Target, a DUF86 domain-containing protein from a Bacillota bacterium (possibly one domain of it): MTPEEYTQTVKTFNEYLDRMNTAVEHICEDLQESDYQELNMTMPAVVEGLAWIYEAATEFVRLGKIEAGEFHSFEGLVGNLGEAMENHDYLLLHDLMEFELIPLLKRFKIVDDQIN
Starting binder, a 65-residue minibinder: MKEKVLKILYRLYEEAEERAGNPKFKKLVEEAEKAIEIVENTDSEAIELVLLKAVQHAVQVANSS

Structure prediction before any mutation:
């Protein structure tokens, strides 16, 4: 991967994290309003975005740009989201998204102080 | 687990495709296709499960409306 490709990949990843957090905030509003129809119709696209972030994050872990512990927390959180959905536990789903996912996605942003 | 997840996703895809005259189901055909591709290519069982549940719930909601 060239330095130019790396820089563009970081830009794309960070921008996607911002857009994902906006989408997750919207989901939290739906959960708060008990609008489960809108939530469930929107969730596939959100989860597909999380899958993309998961794959991109494995690369940044290998490059030392995301801490392995943060990545493991993300994977565990995705598993907890799946469990909450399986159980139709919307209170848990809301708590996971608002208090764990949003802050974690903010911590995932690559702080690029230099392109070496 | 991947084989079981893909079986269910293909069934959901077919259900949505049968009803794709409805815009909600047309969108779900697209989401199910994306989910199948992701599940085929991921090493994460957590991603497989949450994608399956997300698509499954969306189809259930669309069927109820």
């Amino acid at each position: 991967m060239t330095p130019e490709e790396y820089t563009q990949t970081v830009k794309t990843f960070n921008e996607y994290l911002d857009r994902m957090n906006t989408a997750v905030e919207h989901i939290c509003e739906d959960l708060q309003e008990s609008d489960y129809q809108e939530l469930n119709m929107t969730m596939p696209a959100v989860v597909e975005g999380l899958a993309w972030i998961y794959e991109a994050a494995t690369e940044f872990v290998r490059l030392g740009k995301i801490e392995a512990g943060e990545f493991h927390s993300f994977e565990g959180l995705v598993g907890n989201l799946g469990e909450a959905m399986e159980n139709h536990d919307y209170l848990l789903l809301h708590d996971l998204m608002e208090f764990e996912l949003i802050p974690l996605l903010k911590r995932f942003k690559i702080v690029d102080d230099q392109i070496n | 687990m991947k084989e079981k997840v893909l079986k269910i996703l293909y069934r959901l895809y077919e259900e949505a495709e049968e009803r794709a005259g409805n815009p909600k189901f047309k969108k779900l055909v697209e989401e199910a296709e994306k989910a199948i591709e992701i599940v085929e290519n991921t090493d994460s069982e957590a991603i497989e499960l949450v994608l399956l549940k997300a698509v499954q719930h969306a189809v259930q909601v669309a069927n109820s409306s």

The complexes described here were modelled and their binding was scored from those models; nothing was measured.

The target's site is mostly helical. Its greasy surface includes Met41, Met43, Pro44, Val47, Ala51, Val78, Leu81 and Met85, and acidic residues such as Glu48, Glu55, Glu75 and Glu86 are scattered around it. The starting binder covered this surface with two helices and the loop between them. From helix 2, the binder's Leu28 packed on the target's Met41, and its Ile38 on Glu48 and Ala51. From helix 3, the binder's Ile47, Val50, Leu51, Ala54, Ala58 and Val61 supplied most of the greasy contact. Each variant below was built from the running best, the best design up to that point.

## Variant 1: K53M

The interface with the target after K53M was predicted to be much less stable, so the running best stayed as it was. Lys53, on helix 3, had packed on the target's Glu86. With Met53 the model settled on no reliable placement, so there were no new contacts to read. One plausible reason is charge: lysine is positive and suits an acidic neighbor, while methionine is neutral.

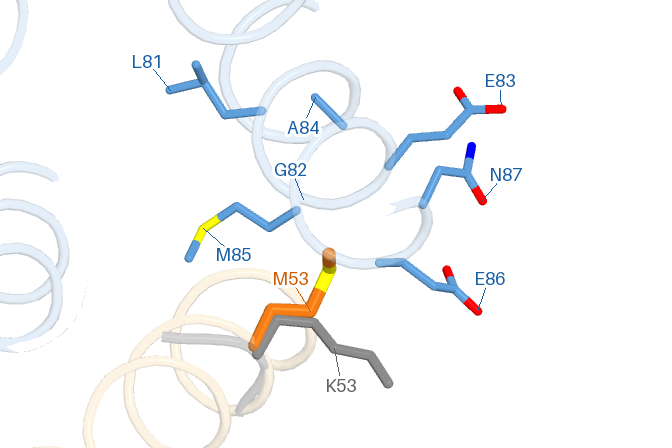
K53M, with the old side chain in gray, the new one in orange and target residues including Glu83, Met85 and Glu86 in blue, the variant being laid onto the earlier design's pose. The close-ups each come from a single predicted structure, whose polar contacts are dashed; the description keeps to bonds found in a majority of the models.

## Variant 2: E31V

Relative to the running best, E31V was predicted to bind much worse, and it was set aside. Glu31, on helix 2, had packed on the target's Pro44 with its negative charge close to that of Glu48. Val31 kept the Pro44 contact and removed the like charge, so its own contacts don't explain the result. Losses elsewhere may: Lys24 left Met41, Ile38 left Ala51, and His57 lost its hydrogen bond to the backbone of Met85.

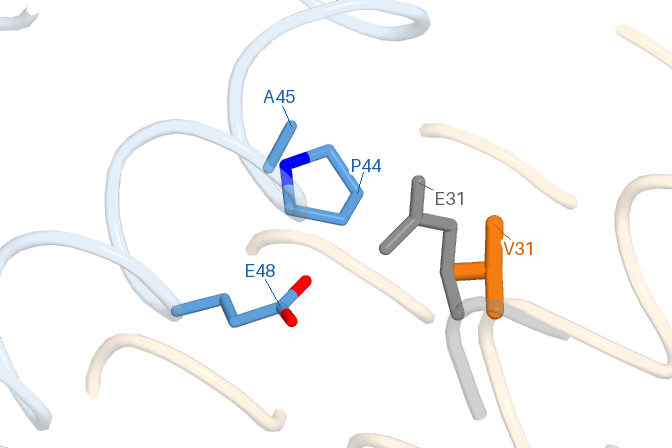
E31V beside the target's Pro44, Ala45 and Glu48.

## Variant 3: K24R, A54E and H57T

The K24R, A54E and H57T changes seemed, by prediction, to hurt badly, and none was kept. In the running best, Lys24 packed on the target's Met41; Ala54 on Met43, Pro44 and Val47; and His57 on Asn40, Met85 and His88. The variant gave no dependable pose. A large, charged glutamate is probably a poor match for the greasy surface under Ala54, but three mutations came together and the blame can't be divided.

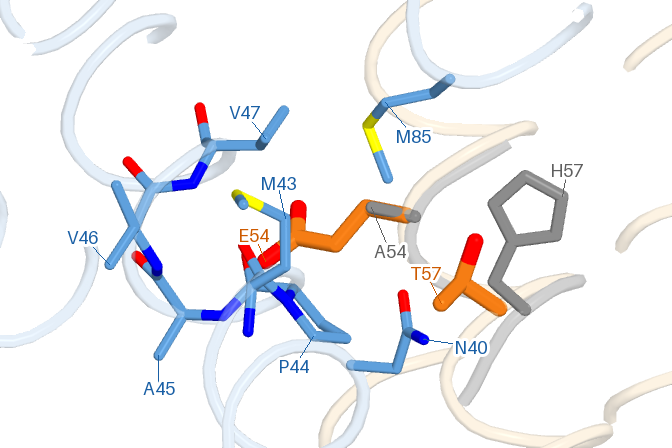
A54E and H57T near target residues including Met43, Pro44, Val47 and Met85, the variant laid onto the earlier design's pose.

## Variant 4: H57N

If the binder is given H57N, it will likely bind the target better, according to the prediction. This mutation was carried forward into the running best. His57, on helix 3, had packed on the target's Asn40, Met85 and His88 and made a hydrogen bond to the backbone of Met85. Asn57 gave up the packing but kept the hydrogen bond. The contacts alone don't explain why the smaller side chain came out ahead.

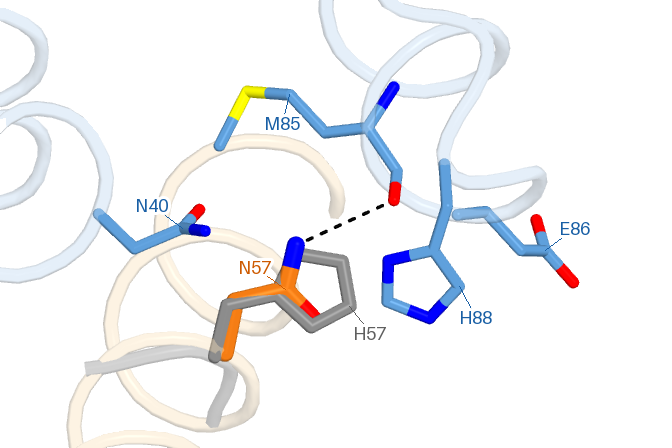
H57N near the target's Asn40, Met85, Glu86 and His88.

## Variant 5: K53M again

The interface with the target after K53M, now tried alongside Asn57, was predicted to be much less stable, and the running best was unchanged. Lys53 had packed on the target's Met85 and Glu86, and Met53 again had no trustworthy placement. The charge argument from the first variant still fits: methionine can't offer Glu86 a positive partner.

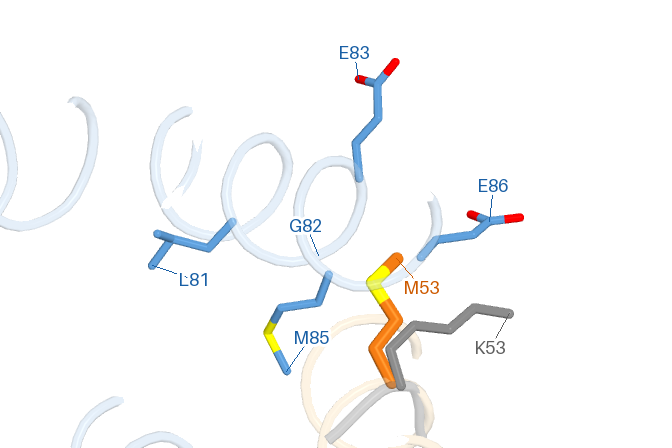
K53M near target residues including Gly82, Met85 and Glu86, the variant laid onto the earlier design's pose.

## Variant 6: K27L, V50A and A58L

Relative to the running best, K27L, V50A and A58L together were predicted to bind about the same, and they were not carried forward. Val50 had packed on the target's Val47, Val78, Leu81 and Gly82; the smaller Ala50 made only slight contacts in that area. Leu58 still packed on Met41 and Pro44, as Ala58 had, and residue 27 stayed at the margin of Met41. Gains may have offset losses, but the grouping hides each mutation's share.

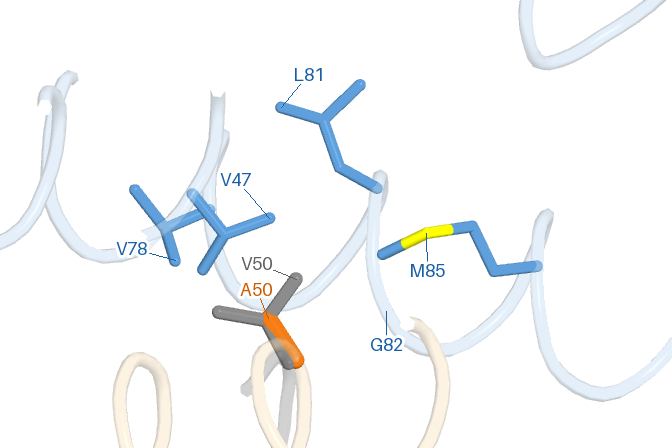
V50A near the target's Val47, Val78, Leu81, Gly82 and Met85.

## Variant 7: Q60E

The Q60E change seemed, by prediction, to do nothing, and it was not kept. Gln60, on helix 3, had only a marginal contact with the target's His88, and Glu60 had the same. A side chain that meets so little of the target probably has little influence on binding.

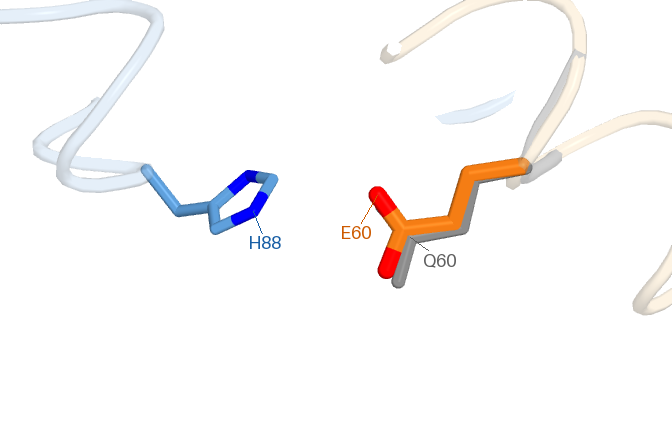
Q60E near the target's His88.

## Variant 8: K34Y, A54P and A62S

If the binder is given K34Y, A54P and A62S, it will likely bind the target much worse, the prediction said, and the running best held. Lys34 had packed on the target's Glu48, Ala54 on Met43, Pro44 and Val47, and Ala62 had lightly met Met41. No confident arrangement emerged for the variant. Proline tends to disrupt helices, so A54P is a reasonable suspect, though not an isolated one.

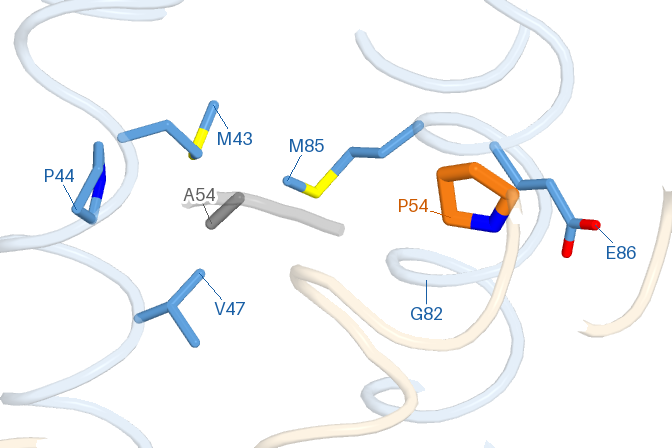
A54P near target residues including Met43, Pro44, Val47 and Met85, the variant laid onto the earlier design's pose.

## Variant 9: V50F, N57Y and S65H

The interface with the target after V50F, N57Y and S65H was predicted to be less stable, and the three were dropped. Yet the contacts at these positions grew. Phe50 reached the target's Met43, Leu50 and Met85 as well as Val47, Leu81 and Gly82, though it lost Val78. Tyr57 packed on Asn40, Met85, Glu86 and His88, and His65 made a hydrogen bond to Gln37. Elsewhere, Ile47 lost Tyr54, Leu51 lost Glu48 and Ala54 lost Val47. Added bulk may have cost more than it gained, but the contacts don't settle it.

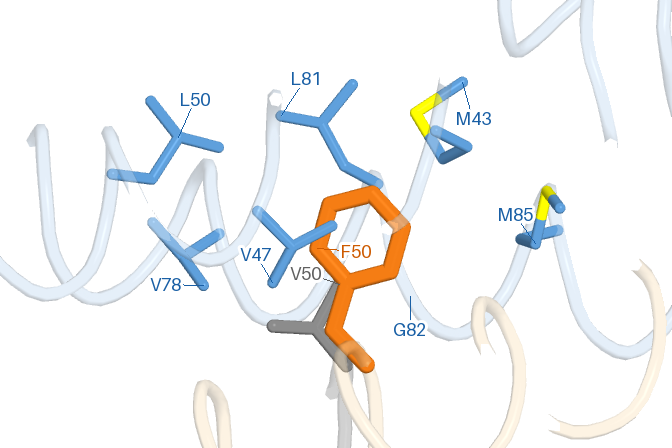
V50F near target residues including Met43, Val47, Leu81 and Met85.

## Variant 10: L49Y

Relative to the running best, L49Y was predicted to bind about the same, and it was not carried forward. Leu49, on helix 3, had no steady contact with the target. Tyr49 packed on Gly82 and Glu83 and made a hydrogen bond to Glu86. Why these additions brought no predicted gain is not clear from the contacts.

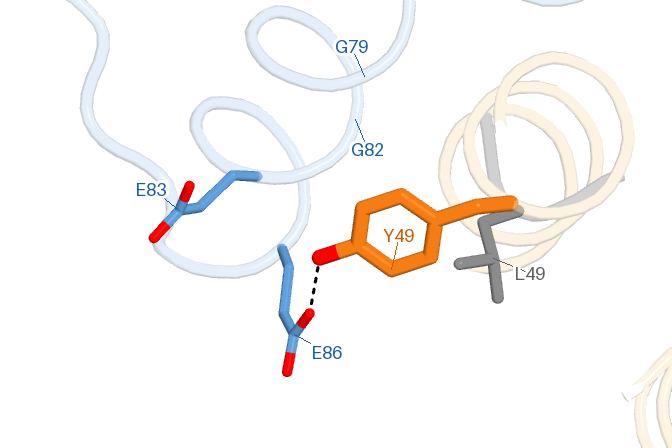
L49Y near the target's Gly79, Gly82, Glu83 and Glu86.

## Variant 11: E31H, L49Y and K53M

The E31H, L49Y and K53M changes together seemed, by prediction, to help, and all three joined the running best. His31 packed on the target's Pro44 and Ala45 and made a hydrogen bond to Glu48, where Glu31 had brought a like charge. Tyr49 again made a hydrogen bond to Glu86, and Met53 packed on Gly82, Met85 and Glu86. Replacing repulsion with a hydrogen bond at Glu48 plausibly contributed, but E31H was never tried alone. L49Y alone had been neutral and K53M alone harmful, so the gain belongs to the group.

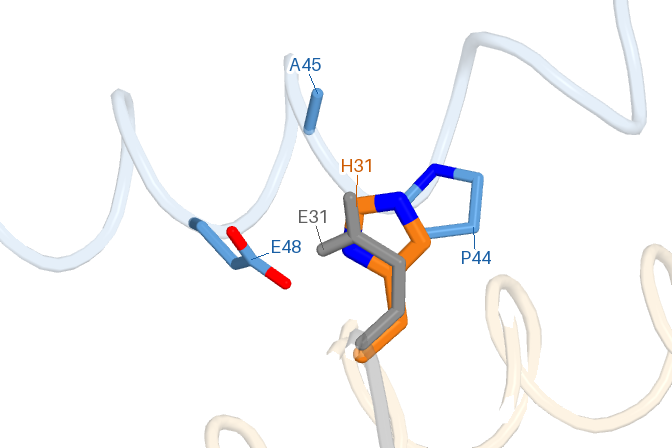
E31H near the target's Pro44, Ala45 and Glu48.

## Variant 12: T42F, S44K and L51M

If the binder is given T42F, S44K and L51M, it will likely bind the target much worse, by prediction, and the running best stayed put. In the loop, Thr42 had made a hydrogen bond to the target's Glu55, while Ser44 packed on Tyr54 and made a hydrogen bond to Glu75. Leu51 had packed on Val47 and Glu48. The variant had no reliable pose. Phenylalanine's side chain can't form Thr42's hydrogen bond, which may be part of the problem.

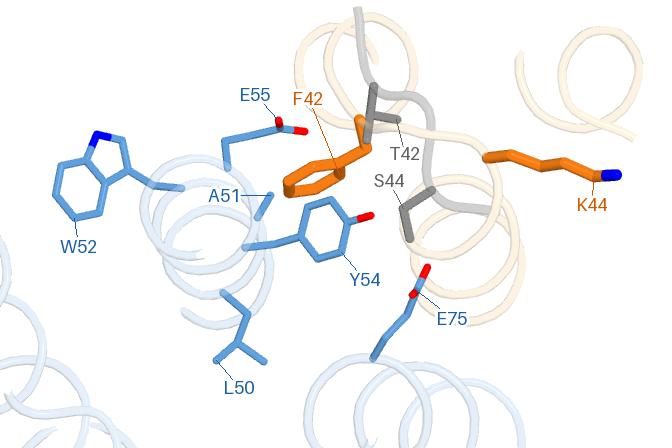
T42F and S44K near target residues including Tyr54, Glu55 and Glu75, the variant laid onto the earlier design's pose.

## Variant 13: I47Y, N57D and A62V

The interface with the target after I47Y, N57D and A62V was predicted to be much less stable, and none was kept. Tyr47 made a hydrogen bond to the backbone of the target's Leu50 and packed on Leu50, Ala51 and Val78, but lost Ile47's contact with Tyr54. Val62 gained packing on Met41. Asp57 only grazed its neighbors and lost Asn57's hydrogen bond to the backbone of Met85. That loss may have mattered, though the mutations weren't separated.

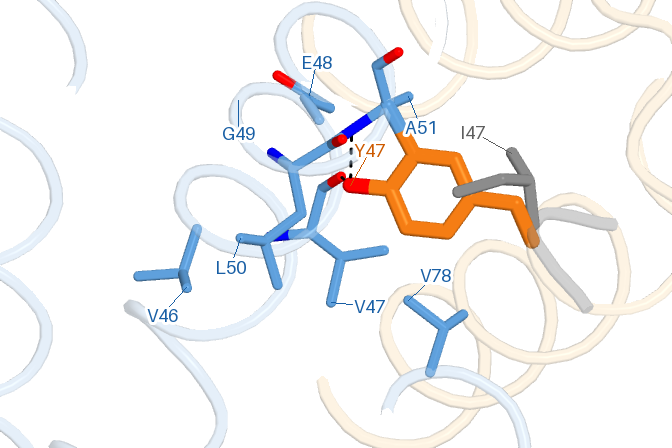
I47Y near target residues including Leu50, Ala51 and Val78.

## Variant 14: I38H, A54M and Q60L

Relative to the running best, I38H, A54M and Q60L together were predicted to bind much worse, and they were discarded. His38 still packed on the target's Glu48 and Ala51. Met54 kept Pro44 and Val47, traded Met43 for Met85, and Leu60 remained marginal. Elsewhere, Thr42 lost its hydrogen bond to Glu55 and Leu28 its packing on Met41. Those losses may explain some of the drop, but not which mutation caused it.

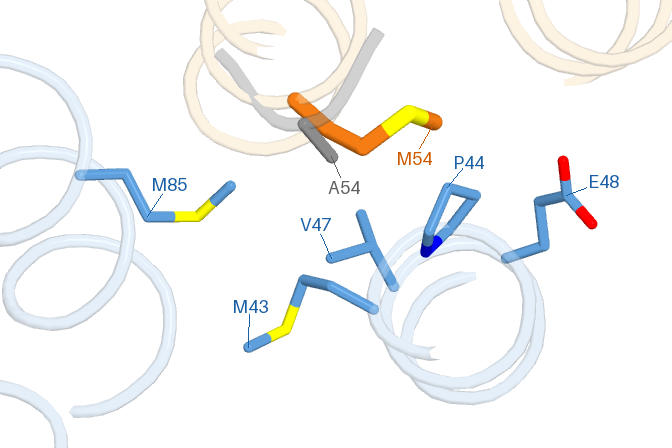
A54M near the target's Met43, Pro44, Val47, Glu48 and Met85.

## Variant 15: D43S, L51P and A54N

The D43S, L51P and A54N changes seemed, by prediction, to hurt badly, leaving the running best untouched. Asp43 had no steady contact with the target, but Leu51 had packed on Val47 and Glu48, and Ala54 on Met43, Pro44 and Val47. No dependable pose was found. A proline within helix 3 probably disturbed it, although A54N also put a polar group over a greasy surface.

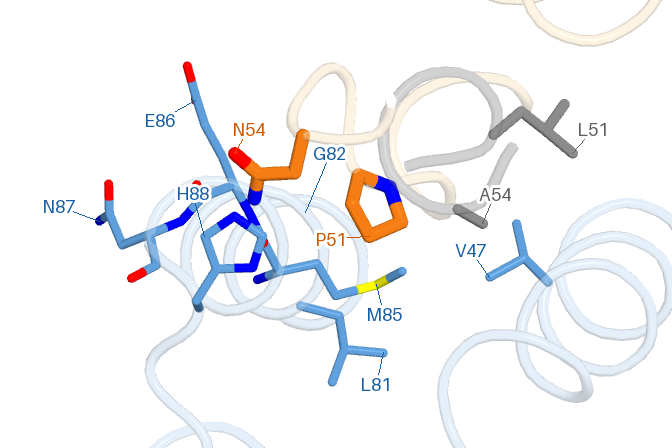
L51P and A54N near target residues including Val47, Gly82 and Met85, the variant laid onto the earlier design's pose.

## Variant 16: A46N, L51Q and N57Y

If the binder is given A46N, L51Q and N57Y, it will likely bind the target much worse, the prediction said, and all three were rejected. Asn46 swapped packing on the target's Val78 for a hydrogen bond to the backbone of Glu75. Gln51 lost Val47 and Glu48, with only a faint contact to Ala51, and Tyr57 lost the hydrogen bond to the backbone of Met85. Ala58 and Val61 also left Met41. Polar glutamine probably suits this greasy surface less well than leucine, but its share is unknown.

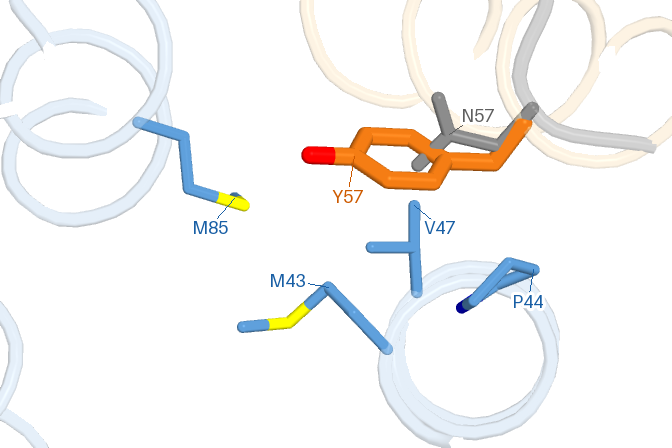
N57Y near the target's Met43, Pro44, Val47 and Met85, with the old binder laid onto the new pose.

## Variant 17: A58R

The interface with the target after A58R was predicted to be much less stable, and the running best stood. Ala58, on helix 3, had packed on the target's Met41 and Pro44; Arg58 had no trustworthy placement. Leucine had been tolerated here within a group, so arginine's charge, rather than size alone, is the likelier problem beside these greasy residues.

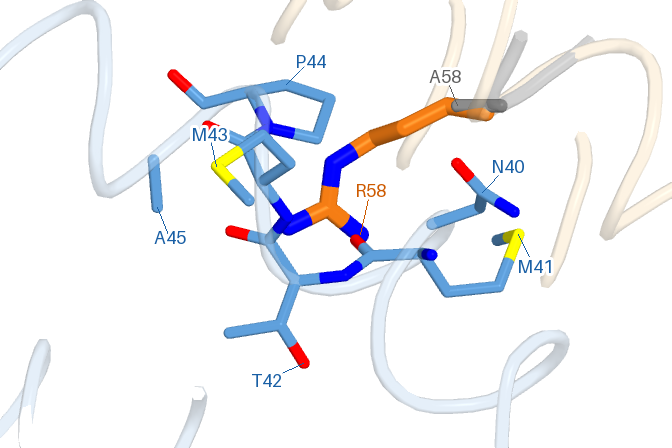
A58R near target residues including Met41, Met43 and Pro44, the variant laid onto the earlier design's pose.

## Variant 18: I38M

Relative to the running best, I38M was predicted to bind about the same, and it was not adopted. Met38 packed on the target's Glu48 and Ala51 just as Ile38 had, and Leu51 gained contact with Ala51. Both side chains are greasy and of similar size, which plausibly explains the even result.

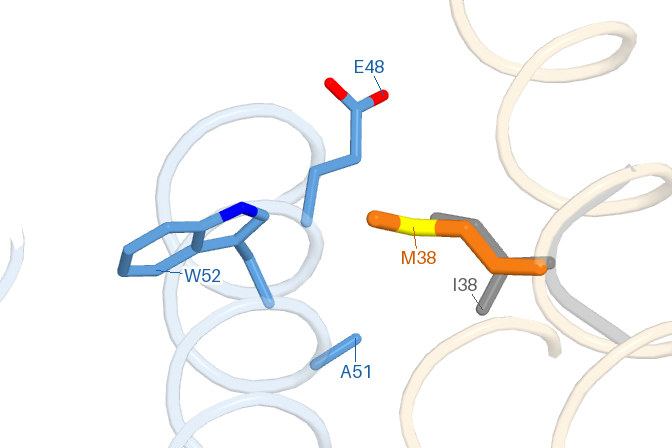
I38M near the target's Glu48, Ala51 and Trp52.

## The final design and what the target wants

The overall best was the design from variant 11, carrying E31H, L49Y, K53M and H57N. It was predicted to bind better than the starting binder.

Final binder: MKEKVLKILYRLYEEAEERAGNPKFKKLVEHAEKAIEIVENTDSEAIEYVLLMAVQNAVQVANSS

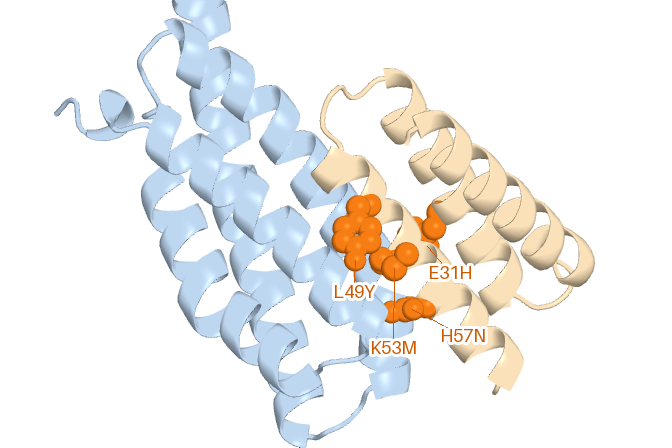
The whole final complex, with the target in pale blue, the binder in pale orange and the side chains that differ from the start as orange spheres.

The predictions favor a greasy helix 3 against the target's Met41, Met43, Pro44, Val47 and Val78. Ile47, Val50, Leu51, Ala54, Ala58 and Val61 carry that surface. Position 58 should stay uncharged: arginine alone did badly. Position 54 looks best as alanine, since glutamate, proline, methionine and asparagine all appeared in much worse variants, though never alone. The same caution applies to Leu51, whose replacements by methionine, proline and glutamine all came in failing groups. On helix 2, position 38 accepts isoleucine or methionine.

Around the edge, the target's acidic residues favor partners that can form hydrogen bonds: His31 for Glu48, Thr42 for Glu55, Ser44 for Glu75 and Tyr49 for Glu86. Valine at 31 did badly alone, so removing the like charge was not enough. At 57, a compact asparagine reaching the backbone of Met85 is the best-supported choice, as it was tested alone. Met53 is favored only together with His31 and Tyr49; in both trials without them, lysine was the better choice.

Proline within helix 3 and charge against the greasy center are best avoided. More contact is not a goal in itself, as the variant with Phe50 and Tyr57 showed.